User: How can an antibody grip a surface that mixes exposed hydrophobic side chains with charges and bare backbone? That is the problem with this site on chloroplast translation initiation factor IF-1.

Target: MKKQNLIDMEGIVTESPPNAMFRVCLDNGCQVPTHISGKIRRNYVRILPGDRVKVELSPYDLTKGRITYRFRNKRTSGTQQ

Starting antibody Fv: VH: EVQLVQSGAEVKKPGASVKVSCKASGYNATDHPTHWVRQAPGQGLEWMGRIRFNSGGTNYAQKFQGRVTMTRDTSISTAYMELSRLRSDDTAVYYCARHGYDYWGQGTLVTVSS VL: QSVLTQPPSVSEAPRQRVTISCSGSSSNFELYIVHWYQQLPGKAPKLLIYYNTFRDAGVSDRFSGSKSGTSASLAISGLQSEDEADYYCAAQSFFSPRIVFGGGTKLTVL

Co-folded model of the target and the binder:
């Protein structure tokens, strides 16, 4: 039985390694421990506090999230136009 | 150093309004909405609502809808919470908290007495 | 929305271990993320545990969180008089900015 209800959410990185576990505050207000995806690692993308990221989560496996994308634009989607 | 510094205690009569301020420093407030949570004497914590600095967009708990107004001034990184038509059961400490609830202001006591 | 139930008070002797429980109402608690806060008398809440089990920066490893089924727990080992405080669990879903707090537990160190 396989239940892969993965959720993509956005947030702001609030802490970054030394221990390779990034803390992200999601747009819903949840602080989440995360690690980077293999894609982020293979492309040498640096993740720093203040970066806006996409996080992949499973509601059925809440051990950690996975950063899959770093947005280059620092503005949030809620910024005035 | 992340800090949220709130305005001082207030004493109000029933029917009045109160406006509490919360000045953020040590972080970019446009990245982190501000939440308001209150605590009546001897009671637990009650979420009131949230405001986004970037848009001014708000989300209020249904209990306070129609009585609470949250605003902000982005130029001074300050959020405001105004509660109108005060009653004695609005006596509480009012806290602001950063989105993620990891940093809180020191609290503002609002006393409503006849 | 869920109601979070905590015992109103717990007490234990110095240097011992205490556990504070947090129970959700029957549905959906397993999909919520639980945080724990310490509130010293006259002070704002201080985050202890986020995301069920992770300690906030600077929090002693005497504090630990766990979650299973419809229940979450905060454990405090090596109790000290400075641990006397109110302790709150809080829950969030992924779909709302709203946080729900438990009723709080007063810890007394005898």
């Amino acid at each position: 039985m396989k239940k892969q209800n993965l959720i993509d959410m956005e947030g702001i990185v609030t802490e970054s390694p030394p221990n390779a576990m990034f803390r992200v505050c999601l747009d819903n207000g949840c602080q989440v421990p995360t690690h980077i995806s293999g894609k982020i690692r293979r492309n040498y993308v640096r993740i720093l506090p203040g970066d806006r990221v996409k996080v992949e989560l499973s509601p059925y496996d809440l051990t950690k999230g996975r950063i899959t994308y770093r947005f280059r634009n620092k503005r949030t989607s809620g910024t005035q136009q | 150093e992340v800090q949220l510094v709130q305005s001082g205690a207030e004493v109000k009569k029933p029917g009045a309004s109160v406006k509490v301020s919360c000045k953020a420093s040590g972080y970019n407030a446009t990245d982190h909405p501000t939440h308001w949570v209150r605590q009546a004497p001897g009671q637990g914590l009650e979420w009131m609502g949230r405001i986004r600095f970037n848009s001014g967009g708000t989300n209020y708990a249904q209990k306070f809808q129609g009585r609470v107004t949250m605003t902000r001034d982005t130029s001074i990184s300050t959020a405001y919470m105004e509660l109108s038509r005060l009653r004695s059961d609005d006596t509480a400490v009012y806290y602001c908290a950063r989105h993620g609830y990891d940093y809180w202001g020191q609290g503002t006591l609002v006393t409503v007495s006849s | 929305q869920s109601v979070l139930t905590q015992p109103p008070s717990v007490s234990e002797a110095p240097r011992q271990r205490v556990t504070i429980s947090c129970s959700g109402s029957s549905s959906n608690f397993e999909l919520y993320i639980v945080h724990w806060y310490q509130q010293l008398p006259g002070k704002a809440p201080k985050l202890l545990i986020y995301y069920n089990t992770f300690r906030d920066a600077g929090v002693s490893d005497r504090f630990s969180g766990s979650k299973s089924g419809t229940s979450a727990s905060l454990a405090i080992s090596g109790l000290q008089s400075e641990d006397e405080a109110d302790y709150y669990c809080a829950a969030q879903s992924f779909f709302s900015p709203r946080i729900v707090f438990g009723g709080g537990t007063k810890l007394t160190v005898l």

Advisor: It has to cover the greasy parts while giving buried polar groups a partner. Everything said here about binding comes from predicted structures, not measurements. Numbering is sequential along each chain; H: and L: mark the antibody's heavy and light chains, and unprefixed residues are the target's.

User: Tag the H:D31I, L:D56Q mutant as better, worse or a tie.

Advisor: Predicted worse than the start, which remains the current lead. H:Ile31 leaves Ile12 for Gly50. L:Gln56 escapes the like charge of Glu15, but its salt bridge to Arg23 becomes a hydrogen bond. Either swap could be responsible.

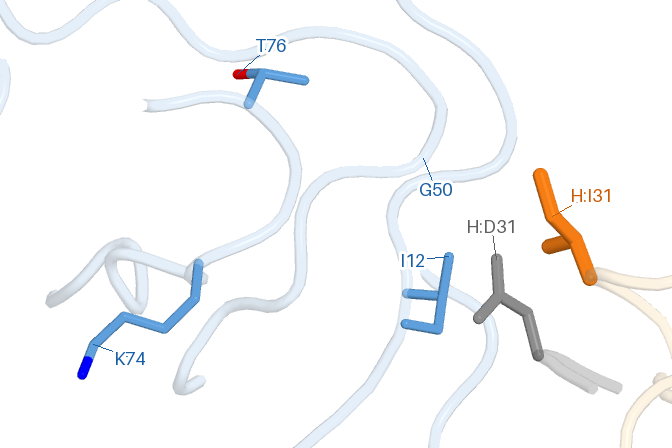
H:D31I near Ile12 and Gly50, with the old side chain gray, the new one orange and target residues blue. Throughout, dashed lines are the polar contacts of just the one model drawn; the text follows the consensus of the predictions, so the two can differ.

User: Hypothetically, would H:D102H with L:Q92F help or hurt?

Advisor: Hurt badly, by prediction. H:Asp102 hydrogen-bonds to Gln31, while L:Gln92 bonds to the Asn28 backbone and touches Cys30. Rings may fit these polar spots poorly, but the mutant has no reliable pose to inspect.

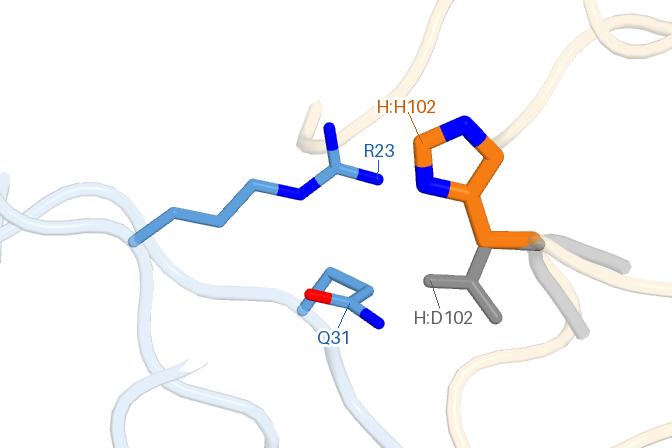
H:D102H laid onto the earlier pose, beside Arg23 and Gln31.

User: Is H:S55R with L:P97A worth ordering?

Advisor: Expected binding is about the same, so neither is kept. H:55 makes no lasting target contact either way, and L:97 only grazes Asn28 as proline or alanine.

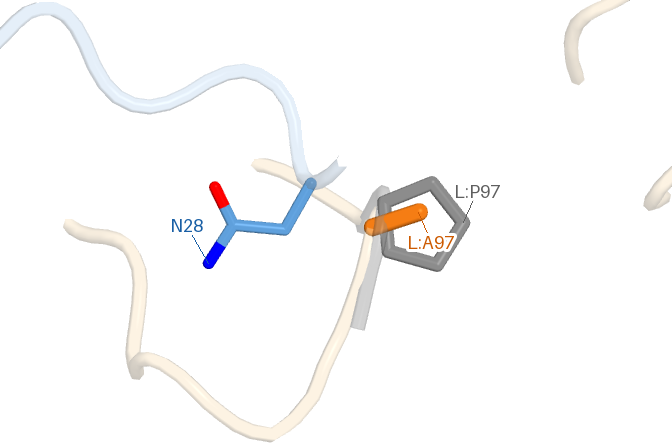
L:P97A beside Asn28.

User: Does L:D56P with L:F94V make a better or a worse binder?

Advisor: A better one in the prediction, and it becomes the current lead. L:Pro56 drops both the Glu15 repulsion and the Arg23 salt bridge, and H:Asp102 now pairs with Arg23. L:Val94 gives up phenylalanine's contacts with Ile7, Met9, Leu57 and Leu62, but touches Cys30 and hydrogen-bonds to Asn28 through its backbone. The smaller residue may let the loop settle closer, though the swaps share the credit.

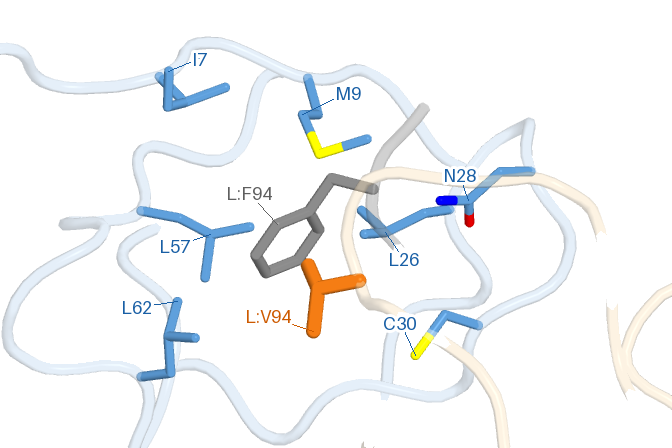
L:F94V among Ile7, Met9, Asn28, Cys30, Leu57 and Leu62.

User: Which tag fits L:F54Y with L:P56D?

Advisor: Worse, as modelled. L:Tyr54 keeps Pro33 and adds Met21 and a bond to the Thr63 backbone. L:Asp56 regains Arg23 but sits near Glu15 again, while H:Gly100 loses its backbone bond to Gln31 and L:Tyr50 loses Val32. The aspartate is the likelier culprit.

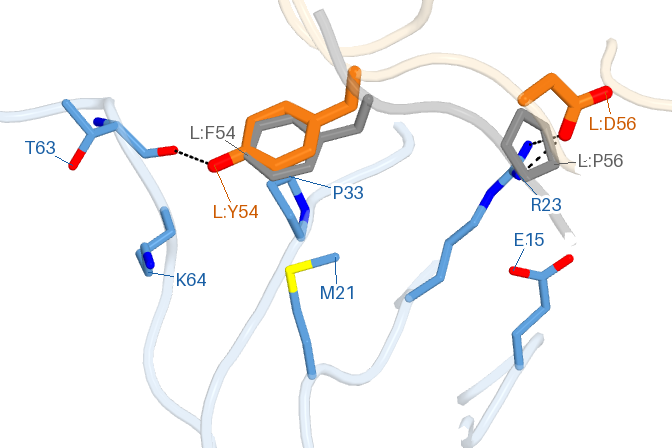
L:F54Y and L:P56D with Glu15, Met21, Arg23, Pro33 and Thr63.

User: Suppose the current lead takes H:D31S and H:H99Q?

Advisor: Predicted binding weakens. H:Ser31 still touches Ile12. H:His99 bonds to the backbone of Asp27 and Gly29, whereas glutamine keeps only the Asp27 bond, suggesting that the imidazole fits this turn better.

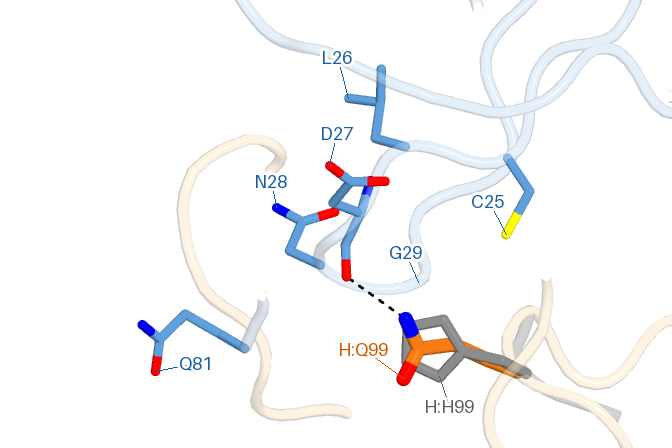
H:H99Q beside Asp27, Asn28 and Gly29.

User: Should I order H:T30P with H:R98Y?

Advisor: Binding is expected to drop. H:Pro30 newly brushes Ile12, and H:Tyr98 loses arginine's faint touch on Thr14. The harm looks indirect: H:Asp31 leaves Ile12 and H:His99 loses its backbone bonds, although H:Arg52 gains a salt bridge to Asp27.

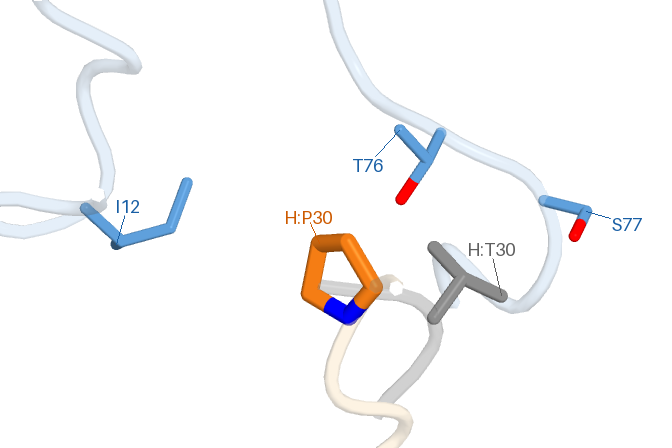
H:T30P near Ile12.

User: How do you assess H:H32F with L:F54Y?

Advisor: A better binder by prediction, and both swaps enter the current lead. H:His32 touches Ile12, but phenylalanine also covers Thr14 and Cys25, a largely nonpolar patch suited to a hydrophobic ring. L:Tyr54 stays on Pro33, and its hydroxyl offers a bond to the Thr63 backbone. Their separate contributions are unknown.

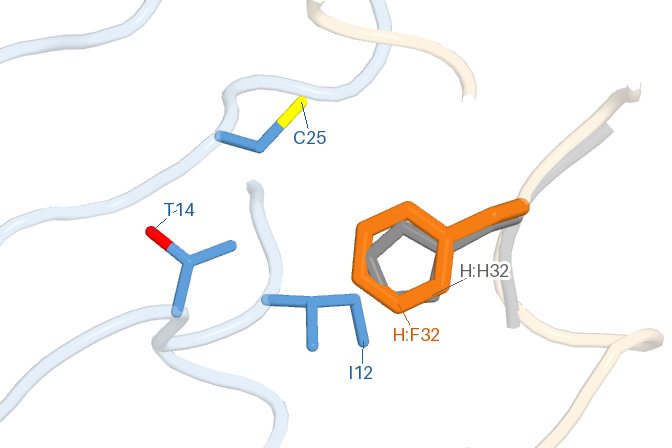
H:H32F against Ile12, Thr14 and Cys25.

User: Better, worse or tie for H:D31T with L:Y51N?

Advisor: Predicted far worse. H:Thr31 keeps Ile12. L:Tyr51 lies across Cys30, Val32, Pro33, Leu62 and Thr63 and bonds to the Leu62 backbone. Asparagine bonds to the Gln31 backbone instead and packs against only Pro33 and Thr63. Uncovering that hydrophobic surface is the probable cost.

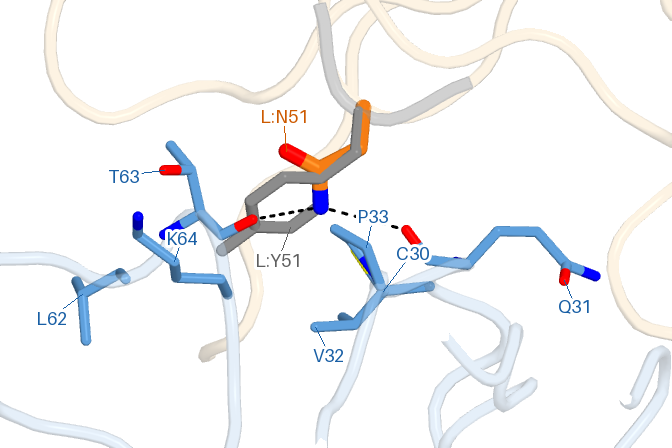
L:Y51N with Cys30, Gln31, Val32, Pro33, Leu62 and Thr63.

User: Would H:D31N with L:F95Y help or hurt?

Advisor: Neither, in the model, so the current lead stands. H:Asn31 touches Ile12 as aspartate does, suggesting the charge matters little. L:Tyr95 loses Met9 but keeps a ring on Ile7.

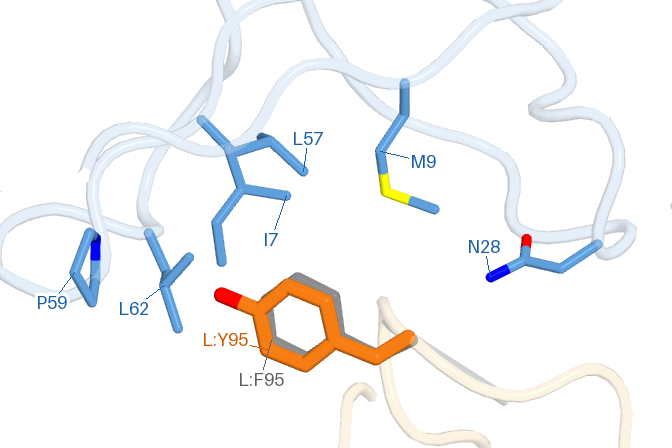
L:F95Y near Ile7 and Met9.

User: I'm weighing an order for H:D102T with L:Y50D. How does it compare?

Advisor: Predicted binding falls sharply, and the pose shifts. H:Thr102 bonds to Gln31 but cannot replace the Arg23 salt bridge. Framework residue L:Tyr50 spans Arg23, Gln31, Val32 and Pro33, while aspartate merely skims Arg23 and Gln31. Relocating the acid apparently cannot make up for losing both ring and bridge.

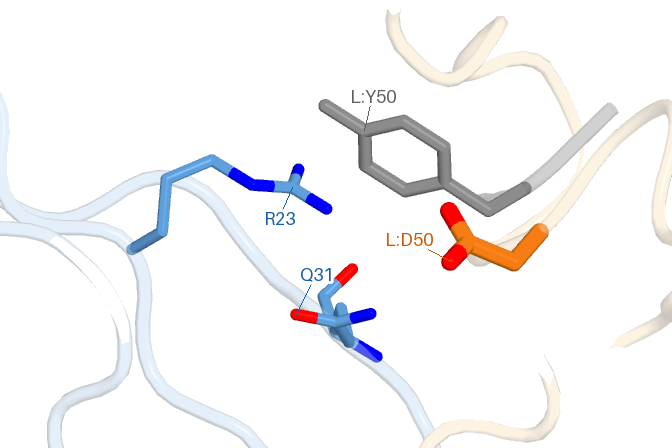
L:Y50D near Arg23 and Gln31, with the old binder laid onto the new pose.

User: What kind of binder does L:P56D with L:V94F give?

Advisor: A worse one, as computed. These reversions restore the Arg23 bridge and Glu15 repulsion at L:56. L:Phe94 reaches Met9 and Leu57 but loses valine's Cys30 contact and backbone bond to Asn28. As in the earlier L:P56D mutant, H:Gly100 lets go of Gln31 and L:Tyr50 of Val32, which casts further suspicion on the aspartate.

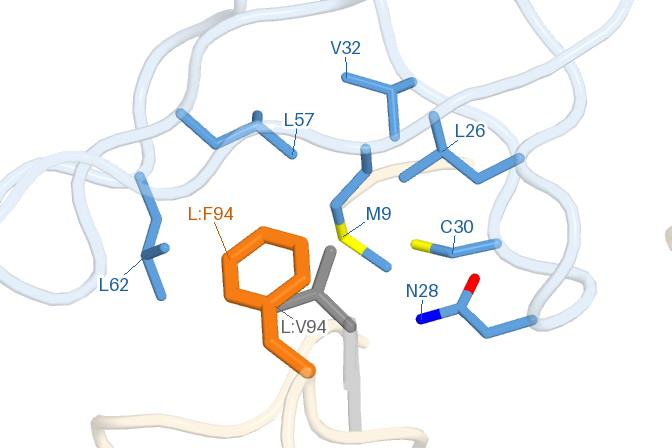
L:V94F among Met9, Asn28, Cys30, Leu57 and Leu62.

User: And the tag for H:F32I with L:F95S?

Advisor: Predicted worse. H:Ile32 holds Ile12 but loses Thr14 and Cys25. L:Ser95 abandons Ile7 and Met9 and only brushes Asn28. Both swaps remove a ring from nonpolar surface, so either may matter.

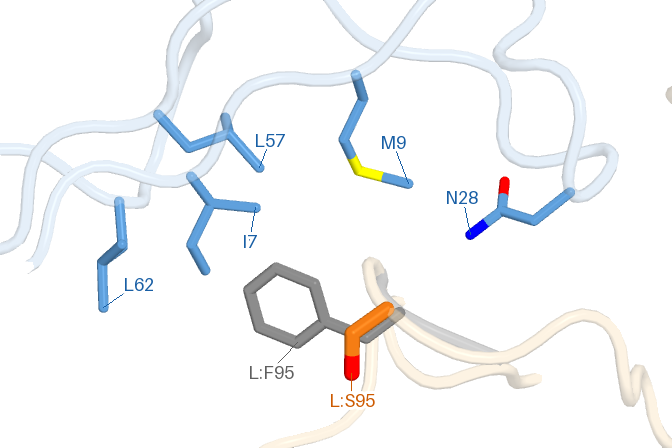
L:F95S with Ile7, Met9 and Asn28.

User: What if the current lead carried L:Y50T and L:Y51Q?

Advisor: It is expected to bind far worse, and no dependable pose emerges. The two tyrosines cover Arg23, the Cys30 to Pro33 stretch, Leu62 and Thr63. Smaller polar side chains presumably cannot replace that broad surface.

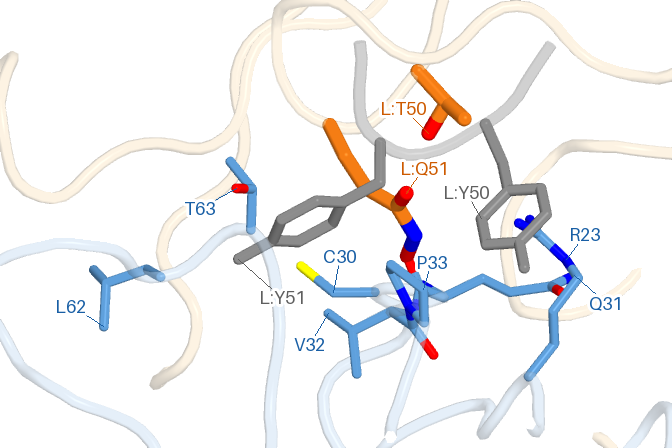
L:Y50T and L:Y51Q with Arg23, Gln31, Val32, Pro33 and Leu62.

User: Would L:Y51W with L:S93G be a good order?

Advisor: Predicted binding is about the same, so neither carries forward. Tryptophan loses Thr63 but keeps Cys30, Val32, Pro33 and Leu62, including the backbone bond, suggesting that L:51 needs a large aromatic rather than tyrosine specifically. L:93 just skims Asn28 either way.

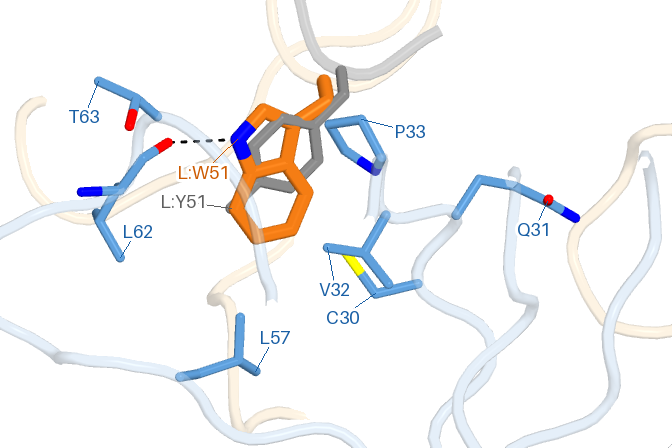
L:Y51W against Cys30, Val32, Pro33 and Leu62.

User: Does H:D31S with L:V94L yield a better or a worse binder?

Advisor: A better one by prediction, and it becomes the current lead. L:Leu94 keeps the backbone bond to Asn28 and trades Cys30 and Leu62 for Leu57 and Pro59, plausibly adding reach without phenylalanine's bulk. H:Ser31 loosens on Ile12 and grazes Gln80, while H:Arg50, H:Arg52 and H:His99 gain contacts with the Gln80 and Gln81 tail. Neither swap is isolated, though serine's presence here points toward H:H99Q as the earlier liability.

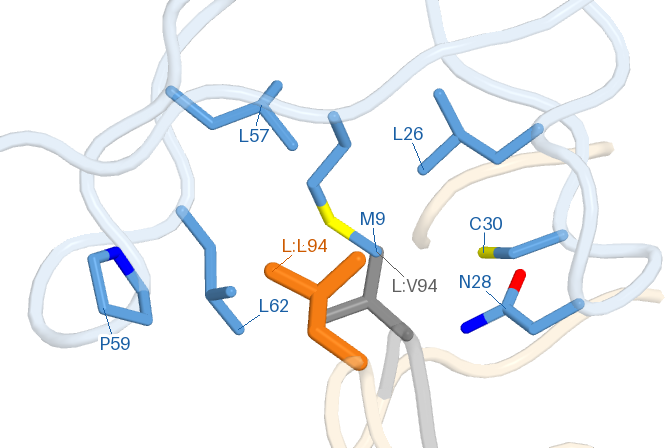
L:V94L with Asn28, Cys30, Leu57, Pro59 and Leu62.

User: Which design is best overall?

Advisor: That one, which carries H:D31S, H:H32F, L:F54Y, L:D56P and L:F94L. It has a confidently modelled interface and is predicted to bind far better than the start.

Final sequences: VH: EVQLVQSGAEVKKPGASVKVSCKASGYNATSFPTHWVRQAPGQGLEWMGRIRFNSGGTNYAQKFQGRVTMTRDTSISTAYMELSRLRSDDTAVYYCARHGYDYWGQGTLVTVSS VL: QSVLTQPPSVSEAPRQRVTISCSGSSSNFELYIVHWYQQLPGKAPKLLIYYNTYRPAGVSDRFSGSKSGTSASLAISGLQSEDEADYYCAAQSLFSPRIVFGGGTKLTVL

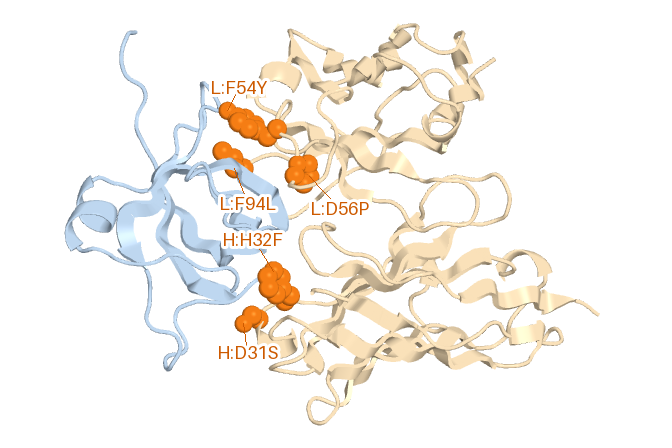
The final complex, with the target pale blue, the binder pale orange and side chains that differ from the start as orange spheres.

User: So what does this target want?

Advisor: The predictions favor aromatic cover around Val32 and Pro33: tyrosine at L:50, tyrosine or tryptophan at L:51, and a ring at L:54. They also favor phenylalanine at H:32 over Ile12, Thr14 and Cys25, a ring at L:95, and a medium aliphatic residue at L:94 with its backbone bonded to Asn28.

Among polar contacts, they favor H:His99 on the Asp27 and Gly29 backbone, H:Asp102 paired with Arg23, and L:Gln92 near Asn28. H:31 accepts small polar residues, and L:56 fares best as proline.

They disfavor small polar replacements for the central tyrosines, an acid at L:56 beside Glu15, and rings at H:102 and L:92 together. Since every swap comes paired with another, each single-position preference is an inference.